Target, a lipid/polyisoprenoid-binding YceI-like domain-containing protein from Acetobacteraceae: MRFSLRSVFTAIALSCSVPAVASAQVVTDASQIQPGYYRVEPQHTQVSFTVLHFGFSVFEGLFSGASGVLRLDPRQPEASSLSVSVPVSSVLTTNSKLMEELKGSEWLAAGQFPKAEFVSVSVKQTGPNDALVSGNLTLHGITHPETLRVHFLGAGVNMLDKKYTVGFDATATIRRSDFGVRMFIPYVSDEVELRIAAAFERQDVAVPAGSDDR
Starting binder, a nanobody of 125 residues: QVQLVETGGGLVQAGGSLRLSCAASGRTFSDFTIAWFRQAPGTEREFVALIFWDGNTFYADSVKGRFVISRDNDKNMAYLQMNSLKSEDTAIYYCGASVDPDLFFIYLGGNISYWGQGTQVTVSS

Predicted starting complex, target first:
């Protein structure tokens, strides 16, 4: 019994009426990501944080509403760059009173320092889908170097809005004392564990319908 | 039911010292975290210091190195020794007691179960 690979390829070539199979073309190999400029997709971008309470209780919160840009070059990953901003007022916890305290002057002081910002300095590929992104985090009015451990999840066309989208997760450990946020150290841990889910949408620079030259 | 009574407030010159006392009645002090708060006119109540049941302490940055909180569980007393007083230390000082397991809420007195009536401290300069 002979199955010829030619017959499979011919059948694929003759199926020009096949529905868009872009949904079956989710790329999970970072070398196959489309290069270019990307903007944060805020509905699928969240920053969660955990601290240790008294050494035995984990407390968790979340930030949302991120904005920013990613320049991505999968053939030269080290040439990639990231600039992201997160409103501090977006903080969510399981307790609304705690949400207000975290925005207060003894914690994050959102009225004085409304945004957390990260600007990359270097990208180092550590595996086929993995990188270390070193950069400067500004939080509570203080800028301190931090490193993200980034993992590529996948890329493809979002079937609902037809935008090419890339997804990552990332982790970091920061010390809030490096940012002047010292309330209740060490009883509420100095170390803050970050888990980041991030989505970015590719920008179409080839069709600048809203050109500034008009 | 626990009642807390603060004593030891008064008028003092800048650079001087005062010792506040917090007396509890009803239930033993040994079960509580004891905290001091203060409120100046036109401001929100602010955290000053706390002492856990085991004697460990925590201080607001504005008073660290100048104020010392302590407790005597046998006498149901807590104390706030205030040294090197400044005009900005002028406030009504409140003692509070909590058994709540969550440290996050104690900052604004959210988990304080019992409050004293307060004692005035006035620092003249």
């Amino acid at each position: 019994m002979r199955f010829s690979l030619r017959s499979v390829f011919t059948a694929i070539a003759l199926s020009c009426s096949v529905p868009a199979v872009a949904s079956a073309q989710v790329v999970t190999d970072a070398s196959q990501i489309q290069p270019g400029y990307y903007r944060v997709e805020p509905q699928h971008t969240q920053v969660s944080f955990t601290v240790l309470h008294f050494g035995f209780s984990v407390f968790e919160g979340l930030f949302s509403g991120a904005s920013g840009v990613l320049r991505l070059d999968p053939r030269q990953p080290e040439a990639s760059s990231l600039s992201v901003s997160v409103p501090v007022s977006s903080v969510l916890t399981t307790n609304s009173k705690l949400m207000e305290e975290l925005k207060g002057s003894e914690w994050l002081a959102a009225g004085q320092f409304p945004k957390a910002e990260f600007v990359s300095v270097s990208v180092k590929q550590t595996g086929p889908n993995d990188a270390l992104v070193s950069g400067n985090l500004t939080l509570h009015g203080i800028t301190h170097p931090e490193t993200l451990r980034v993992h590529f999840l996948g890329a493809g066309v979002n079937m609902l809005d037809k935008k090419y989208t890339v997804g990552f997760d990332a982790t970091a450990t920061i010390r809030r004392s490096d940012f002047g946020v010292r309330m209740f150290i060490p009883y509420v841990s100095d170390e803050v564990e970050l888990r980041i889910a991030a989505a970015f949408e590719r920008q179409d620079v080839a069709v600048p319908a809203g050109s500034d030259d008009r | 039911q626990v009642q807390l009574v603060e004593t030891g407030g008064g008028l003092v010159q800048a650079g001087g010292s005062l010792r506040l006392s917090c007396a509890a009645s009803g239930r033993t002090f040994s079960d509580f975290t004891i905290a001091w708060f203060r409120q100046a006119p036109g401001t929100e109540r602010e955290f000053v210091a706390l002492i856990f049941w085991d004697g460990n302490t925590f201080y607001a940055d504005s008073v660290k190195g100048r104020f010392v909180i302590s407790r005597d569980n046998d006498k149901n007393m807590a104390y706030l020794q205030m040294n090197s007083l400044k005009s900005e230390d002028t406030a009504i000082y409140y003692c509070g007691a909590s058994v709540d397991p969550d440290l996050f809420f104690i900052y604004l007195g959210g988990n304080i179960s019992y409050w004293g009536q307060g004692t005035q401290v006035t620092v003249s300069s």

Where does the binder sit? Residues are numbered sequentially along each chain. The binder's CDR2 and CDR3 cover a largely greasy surface on the target, built from Phe54, Met183, Phe184 and Tyr187, with a neighboring patch of His53, Phe59, Leu98, Trp107 and Val188. Charged target residues lie around it: Lys97, Glu101, Glu106 and Arg182. Every structure and every binding outcome below is calculated by a model; none is measured in the laboratory.

What happens with methionine in place of Phe52, aspartate in place of Gly110 and glutamate in place of Asn111? In the starting design, the baseline here, Phe52 in CDR2 lies against the target's Phe54 and Tyr187. In CDR3, Gly110 only grazes the target's Lys97, and Asn111 has no steady contact.

Result: a predicted gain, and this variant becomes the baseline. Met52 keeps both of Phe52's contacts, Asp110 forms a salt bridge with the target's Lys97, and Glu111 still touches nothing steadily. The new pairing of opposite charges is a likely contributor, though the three mutations are not separated.

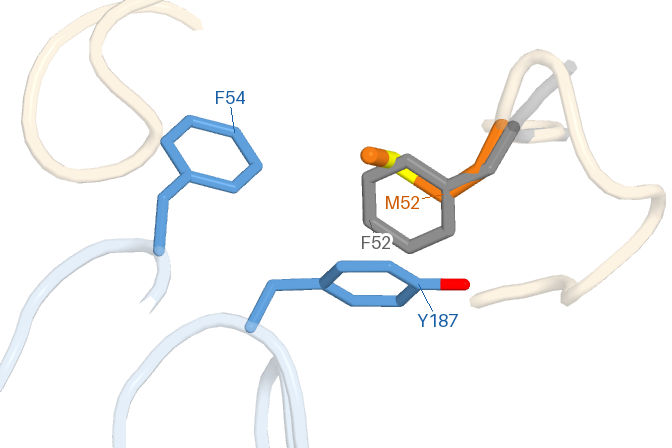
Methionine in place of Phe52, near target residues Phe54 and Tyr187, with the old binder laid onto the new pose; old side chain gray, new one orange, target residues blue. Only one of the repeated predictions is pictured each time, with dashes for its possible hydrogen bonds; the discussion ignores those that don't recur across predictions.

What if tyrosine comes in place of Phe58, leucine in place of Phe104 and tryptophan in place of Tyr107? Phe58 in CDR2 rests on the target's Met183, Phe184 and Tyr187. In CDR3, Phe104 fills the patch formed by His53, Phe59, Leu98, Trp107 and Val188, while Tyr107 touches Glu101, Glu106, Met183 and Phe184.

Result: the mutations are predicted to destabilize the complex severely, so the baseline stays. The model settles on no reliable placement, and new contacts cannot be read. Tyrosine brings a polar hydroxyl to a mostly nonpolar spot at position 58, which may hurt, but any of the three could be responsible.

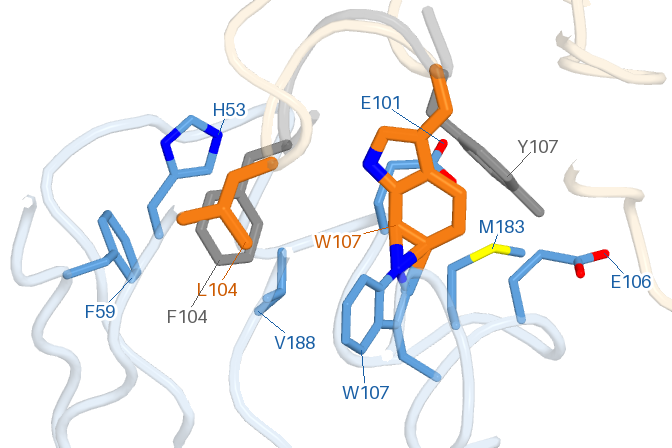
Leucine in place of Phe104 and tryptophan in place of Tyr107, with target residues His53, Phe59, Glu101, Glu106, Trp107, Met183 and Val188.

Does CDR3 accept threonine in place of Ser98 and leucine in place of Phe105? Ser98 has no steady contact with the target, and Phe105 lies against the target's Asn95 alone.

Result: the pair is predicted to be tolerated, with binding about level, and the baseline is kept. Thr98 remains without a steady contact, and Leu105 only brushes Asn95. Phe105 has little to lose here, which probably explains the small effect.

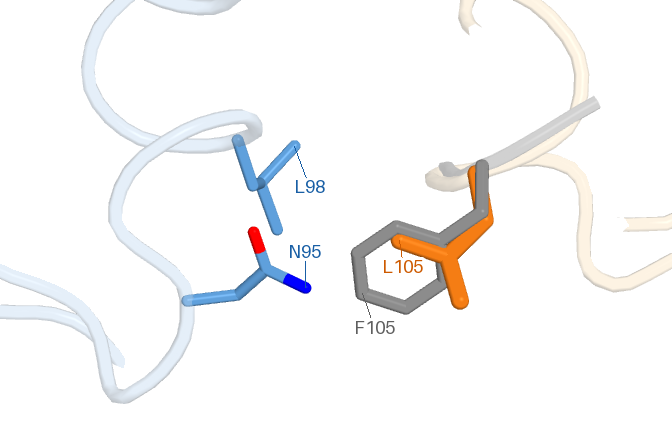
Leucine in place of Phe105, near target residues Asn95 and Leu98.

How does CDR2 respond to tyrosine in place of Leu50 and glycine in place of Phe58? Leu50 packs against the target's Phe184, and Phe58 covers Met183, Phe184 and Tyr187.

Result: predicted affinity decreases sharply, and the variant is set aside. Its pose is too uncertain to interpret. Glycine has no side chain with which to replace the Phe58 ring, a plausible cause, although the change at position 50 may also contribute.

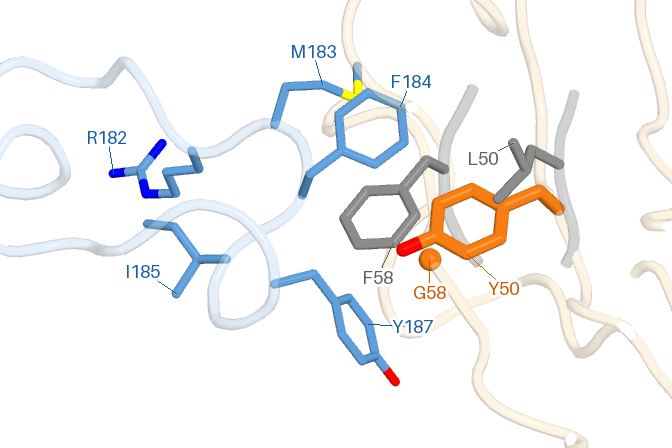
Glycine in place of Phe58 and tyrosine in place of Leu50, near target residues Arg182, Met183, Phe184, Ile185 and Tyr187.

Can leucine stand in place of Asn56 together with histidine in place of Phe58? Asn56 hydrogen-bonds to the target's Tyr187 and packs on it; Phe58 sits beside it on Met183, Phe184 and Tyr187.

Result: this variant is predicted to diminish binding greatly, and the baseline holds. No dependable interface emerges. Leucine cannot make a side-chain hydrogen bond, and histidine is more polar than phenylalanine, so both swaps may carry a cost.

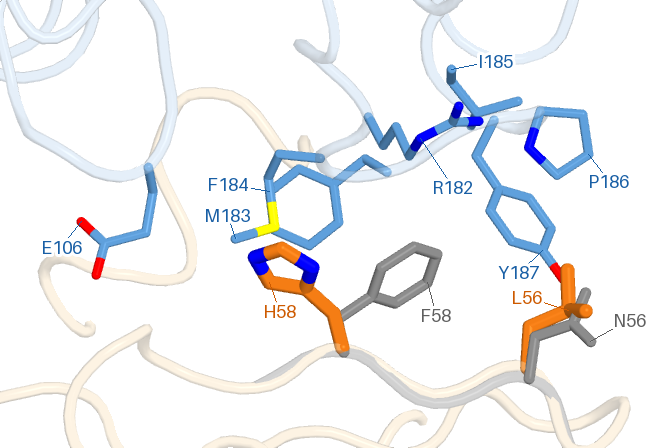
Histidine in place of Phe58 and leucine in place of Asn56, laid onto the earlier design's pose, near target residues Glu106, Arg182, Met183, Phe184, Ile185, Pro186 and Tyr187.

What follows from phenylalanine in place of Asn56, tryptophan in place of Pro101 and histidine in place of Leu108? Asn56 holds its hydrogen bond to the target's Tyr187. Pro101 in CDR3 lightly touches His53 and Phe54, and Leu108 lies on Lys97 and Glu101.

Result: a large predicted loss; nothing is carried forward. The modelled placement is again unreliable. Phenylalanine cannot replace the side-chain hydrogen bond of Asn56, but the bulky Trp101 and polar His108 are equally open to suspicion.

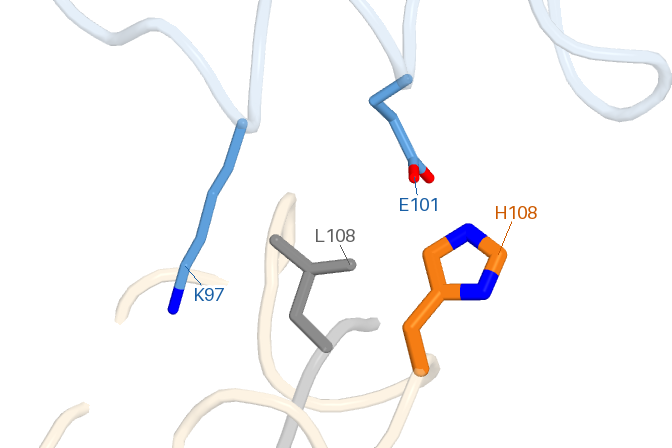
Histidine in place of Leu108, near target residues Lys97 and Glu101.

What do leucine in place of Phe104 and glycine in place of Leu108 do? Phe104 packs on the target's His53, Phe59, Leu98, Trp107 and Val188, while Leu108 rests on Lys97 and Glu101.

Result: the two mutations together are predicted to boost binding, and they join the baseline. Leu104 keeps Phe59, Leu98 and Val188, and Gly108 just grazes Lys97. Elsewhere, Phe105 gains contact with Phe59 and Asp61 with Glu106. A smaller nonpolar residue may suit the patch at 104, and the loop may settle better without the Leu108 side chain, but the shares are unknown.

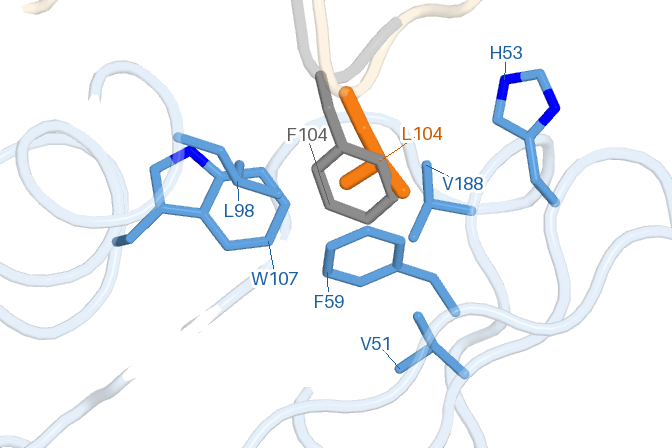
Leucine in place of Phe104, near target residues Val51, His53, Phe59, Leu98, Trp107 and Val188.

Would tyrosine in place of Leu104 with leucine in place of Phe105 bind more tightly? Leu104 touches the target's Phe59, Leu98 and Val188, and Phe105 now touches Phe59 and Asn95.

Result: predicted affinity decreases by a wide margin, leaving the baseline unchanged. Tyr104 actually gains Val51 and His53, while Leu105 moves to Leu98. The contact list therefore does not explain the drop; the larger, more polar tyrosine may fit the patch at a cost.

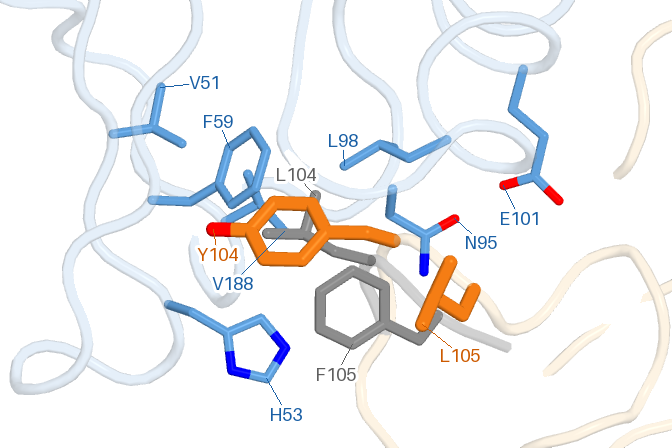
Tyrosine in place of Leu104 and leucine in place of Phe105, near target residues Val51, His53, Phe59, Asn95, Leu98, Glu101 and Val188.

How about glutamine in place of Asn56, leucine in place of Phe58 and glutamate in place of Phe105? Asn56 bonds to the target's Tyr187, Phe58 packs on Met183, Phe184 and Tyr187, and Phe105 meets Phe59 and Asn95.

Result: predicted to be strongly damaging, so the baseline remains. The model is unsure where this binder sits. Leu58 is nonpolar but lacks an aromatic ring, which may matter; the longer Gln56 and charged Glu105 cloud the reading.

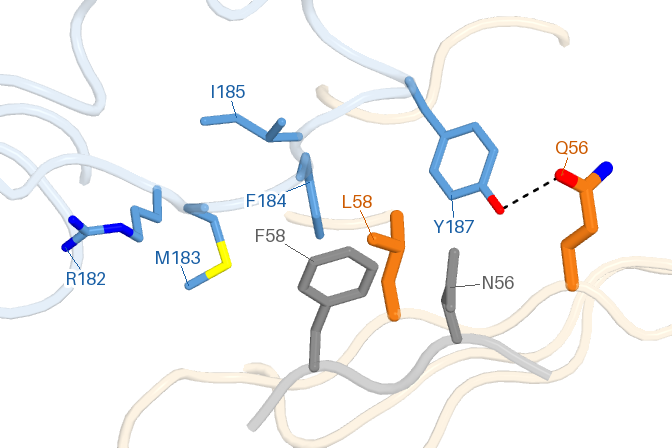
Leucine in place of Phe58 and glutamine in place of Asn56, near target residues Arg182, Met183, Phe184, Ile185 and Tyr187.

Is there room for phenylalanine in place of Leu50, valine in place of Phe58 and asparagine in place of Asp102? Leu50 packs on the target's Phe184, Phe58 on Met183, Phe184 and Tyr187, and Asp102 on His53.

Result: the trio is predicted to destabilize the complex badly and goes no further. The computed pose cannot be trusted in detail. Valine is much smaller than phenylalanine and would probably cover less of the greasy surface, though the other two mutations are not excluded.

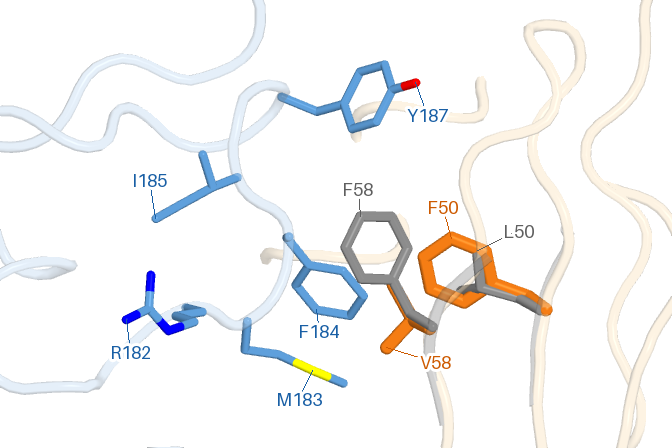
Valine in place of Phe58 and phenylalanine in place of Leu50, laid onto the earlier design's pose, near target residues Arg182, Met183, Phe184, Ile185 and Tyr187.

What changes with tyrosine in place of Phe32, aspartate in place of Asn56 and threonine in place of Phe105? Phe32 in CDR1 has no steady contact. Asn56 bonds to and packs on the target's Tyr187, and Phe105 packs on Phe59 and Asn95.

Result: a predicted loss, plain but not among the steepest, and the baseline stands. Asp56 keeps both the hydrogen bond and the packing, Tyr32 remains without contact, and Thr105 shifts to Leu98. The smaller, more polar Thr105 may pack less well, but the contacts do not settle the cause.

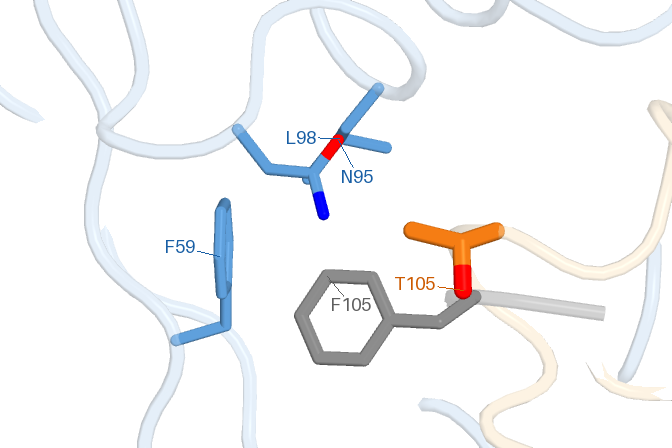
Threonine in place of Phe105, near target residues Phe59, Asn95 and Leu98.

Can leucine in place of Ile106 and asparagine in place of Tyr107 serve this part of CDR3? Ile106 packs on the target's Phe184. Tyr107 touches Lys97, Glu101 and Phe184 and hydrogen-bonds to Trp107.

Result: the variant is predicted to diminish binding, and the baseline is retained. Leu106 gains Met183 and a backbone hydrogen bond to Glu101. Asn107 also makes a backbone hydrogen bond to Glu101, but packs on that residue only. Losing the aromatic ring at 107 is the likeliest cost.

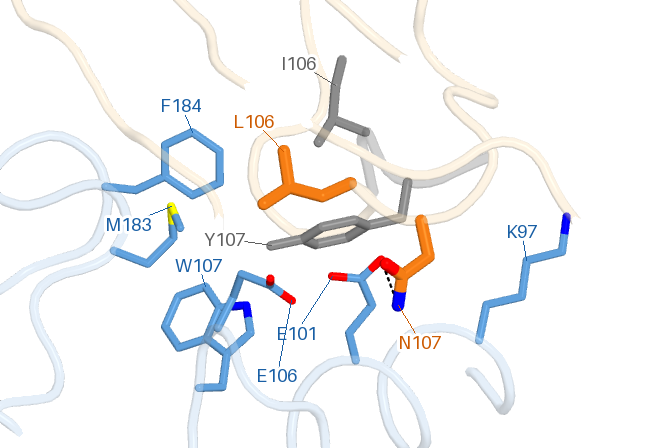
Asparagine in place of Tyr107 and leucine in place of Ile106, near target residues Lys97, Glu101, Glu106, Trp107, Met183 and Phe184.

What if serine comes in place of Thr57, phenylalanine in place of Leu104 and isoleucine in place of Phe105? Thr57 has no steady contact, Leu104 lies on the target's Phe59, Leu98 and Val188, and Phe105 on Phe59 and Asn95.

Result: predicted affinity decreases heavily; the baseline does not move. Phe104 reaches more of the patch, including Val51, His53 and Trp107, and Ile105 packs on Lys97 and Leu98. Asp61 loses its packing on Ser105 and Glu106. More contact does not mean a better prediction here, and bulk at 104 may be poorly accommodated in this loop.

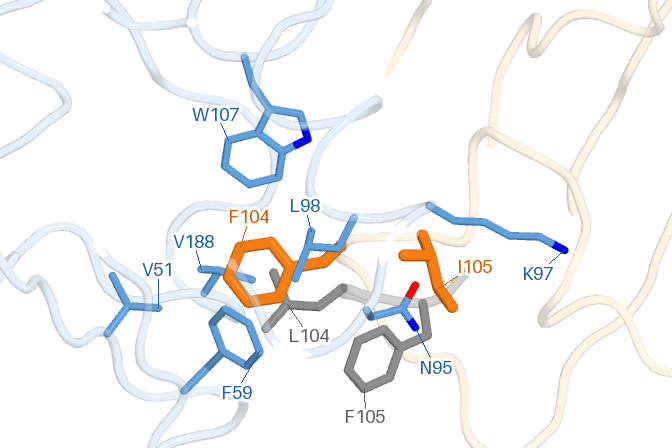
Phenylalanine in place of Leu104 and isoleucine in place of Phe105, near target residues Val51, Phe59, Asn95, Lys97, Leu98, Trp107 and Val188.

How does the design take phenylalanine in place of Met52, leucine in place of Phe105 and leucine in place of Gly108? Met52 packs on the target's Tyr187, Phe105 on Phe59 and Asn95, and Gly108 barely reaches Lys97.

Result: the combination is predicted to be severely damaging and is dropped. Phe52 still packs on Tyr187, Leu105 turns to Leu98, and Leu108 now lies on Lys97. Placing a nonpolar side chain against a charged lysine may bring little benefit, but the contacts leave the size of the loss unexplained.

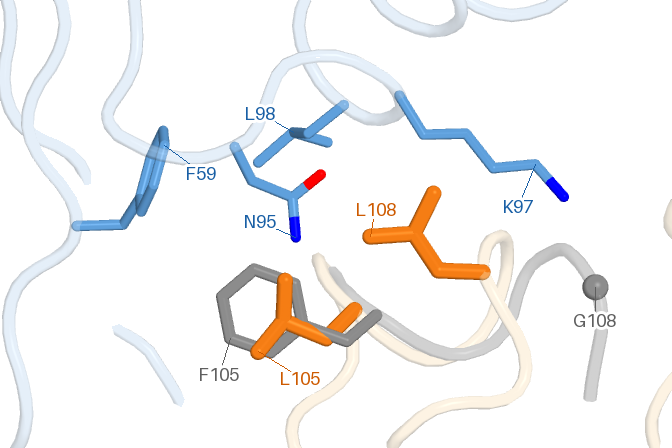
Leucine in place of Phe105 and leucine in place of Gly108, near target residues Phe59, Asn95, Lys97 and Leu98.

What do glycine in place of Phe105 and phenylalanine in place of Tyr107 bring? Phe105 packs on the target's Phe59 and Asn95; Tyr107 touches Lys97, Glu101 and Phe184 and hydrogen-bonds to Trp107.

Result: the pair is predicted to be advantageous and becomes the new baseline. Gly105 and Phe107 each make a backbone hydrogen bond to Glu101. Phe107 gives up the bond to Trp107 but packs on it, and on Glu101, Glu106, Met183 and Phe184. Its nonpolar ring probably suits the greasy part of this surface; how much Gly105 adds is unresolved.

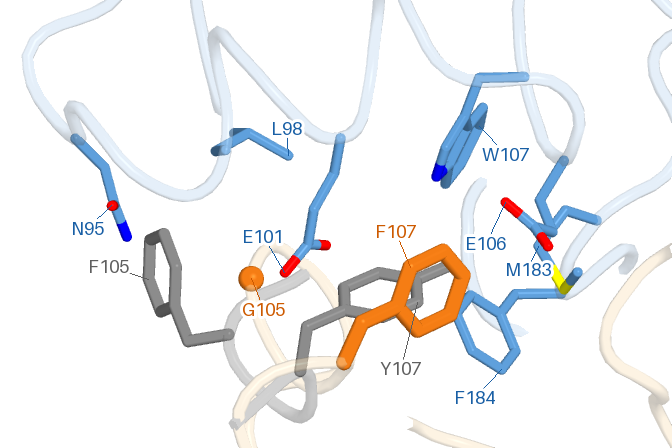
Phenylalanine in place of Tyr107 and glycine in place of Phe105, near target residues Asn95, Leu98, Glu101, Glu106, Trp107, Met183 and Phe184.

Does tyrosine in place of Leu104, with leucine in place of both Gly105 and Gly108, fill the interface better? Leu104 now packs on the target's His53, Phe59, Leu98, Trp107 and Val188. Gly105 makes its backbone hydrogen bond to Glu101, which Gly108 barely meets.

Result: a large predicted loss, and the baseline is unchanged. Tyr104 keeps all five contacts and Leu108 adds Lys97, Leu98 and Glu101, but Leu105 only skims Asn95 and the backbone bond at 105 is gone. That lost bond may contribute.

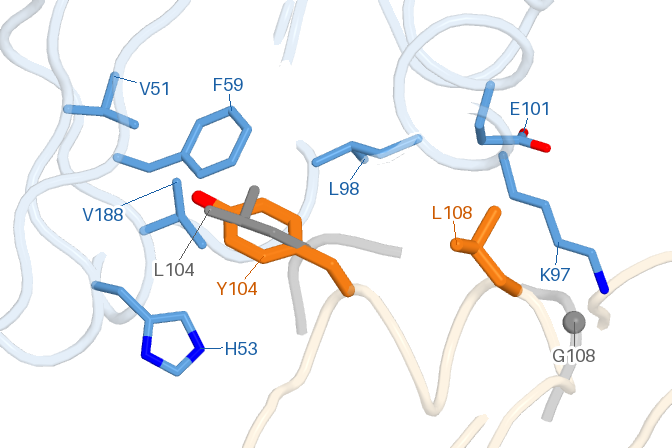
Tyrosine in place of Leu104 and leucine in place of Gly108, near target residues Val51, His53, Phe59, Lys97, Leu98, Glu101 and Val188.

And if Gly108 stays, with only tyrosine in place of Leu104 and leucine in place of Gly105? The old contacts are the same: Leu104 on the target's nonpolar patch, Gly105 bonded through its backbone to Glu101.

Result: binding is again predicted to fall steeply, and the variant is not kept. Tyr104 gains Val51 but loses Trp107; Leu105 packs on Asn95, Lys97 and Leu98 without the backbone bond. Leucine at 108 is therefore not needed for a large loss, while positions 104 and 105 remain entangled.

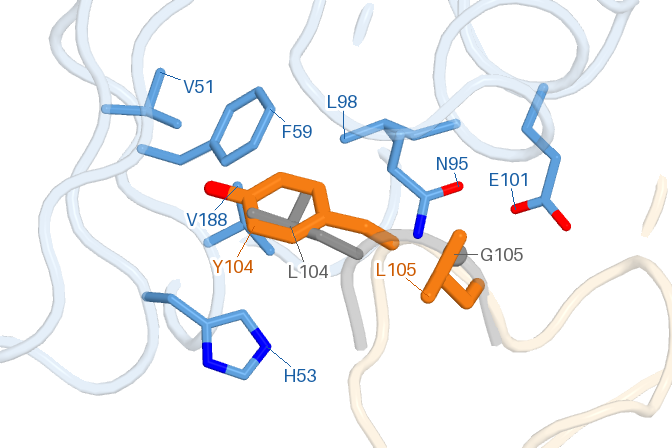
Tyrosine in place of Leu104 and leucine in place of Gly105, near target residues Val51, His53, Phe59, Asn95, Leu98, Glu101 and Val188.

What comes of glutamine in place of Asp102, leucine in place of Gly105 and tyrosine in place of Phe107? Asp102 hydrogen-bonds to the target's His53, Gly105 bonds through its backbone to Glu101, and Phe107 does the same while packing on Glu101, Glu106, Trp107, Met183 and Phe184.

Result: the mutations are predicted to destabilize the complex strongly, and the baseline survives. Gln102 barely touches His53, and Leu105 packs on Asn95, Lys97 and Leu98. Tyr107 keeps its packing but not its backbone bond. Fewer hydrogen bonds may explain part of the fall.

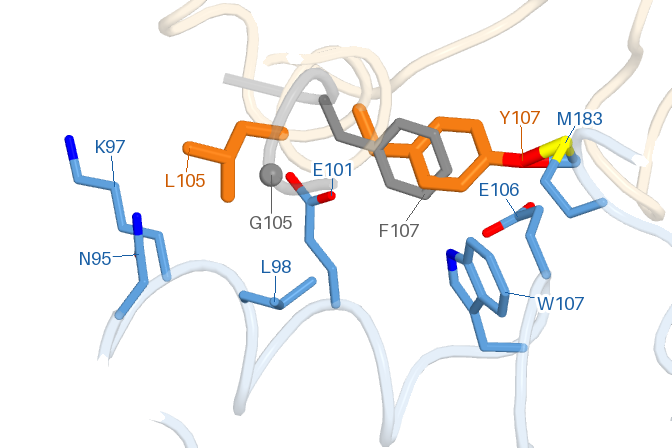
Tyrosine in place of Phe107 and leucine in place of Gly105, near target residues Asn95, Lys97, Leu98, Glu101, Glu106, Trp107 and Met183.

Which design is best overall? It is the variant that brings in Gly105 and Phe107, on top of Met52, Leu104, Gly108, Asp110 and Glu111. It is predicted to bind far better than the starting design, with a confident modelled interface.

Final binder: QVQLVETGGGLVQAGGSLRLSCAASGRTFSDFTIAWFRQAPGTEREFVALIMWDGNTFYADSVKGRFVISRDNDKNMAYLQMNSLKSEDTAIYYCGASVDPDLLGIFGGDEISYWGQGTQVTVSS

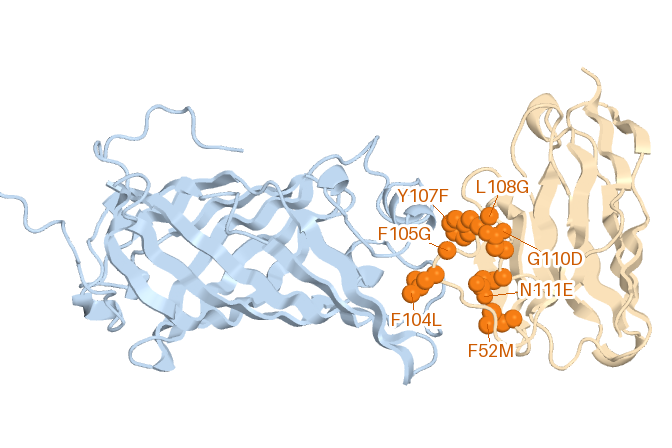
The whole final complex, target pale blue and binder pale orange, with the side chains that differ from the start as orange spheres.

What does this target want from a binder? The predictions favor a large, nonpolar aromatic at 58, against the target's Met183, Phe184 and Tyr187: tyrosine, glycine, histidine, leucine and valine all accompany large losses, though never alone. Asparagine at 56 is the safest choice for bonding to Tyr187, since every variant that replaces it does worse, again in company. At 107, phenylalanine looks best, in reach of both greasy and acidic target residues.

At 104, leucine suits the patch around Phe59, Leu98 and Val188 in the improved designs. Returning to an aromatic there goes with large losses, always alongside a change at 105. Glycine at 105 and 108 appears in the best design, and leucine at either is best avoided in that setting, although leucine at 105 is harmless in an earlier one. An acid at 110 can pair with Lys97, and Asp102 can bond to His53. Above all, the predictions favor fit over sheer contact: several variants touch more of the target and still fare far worse.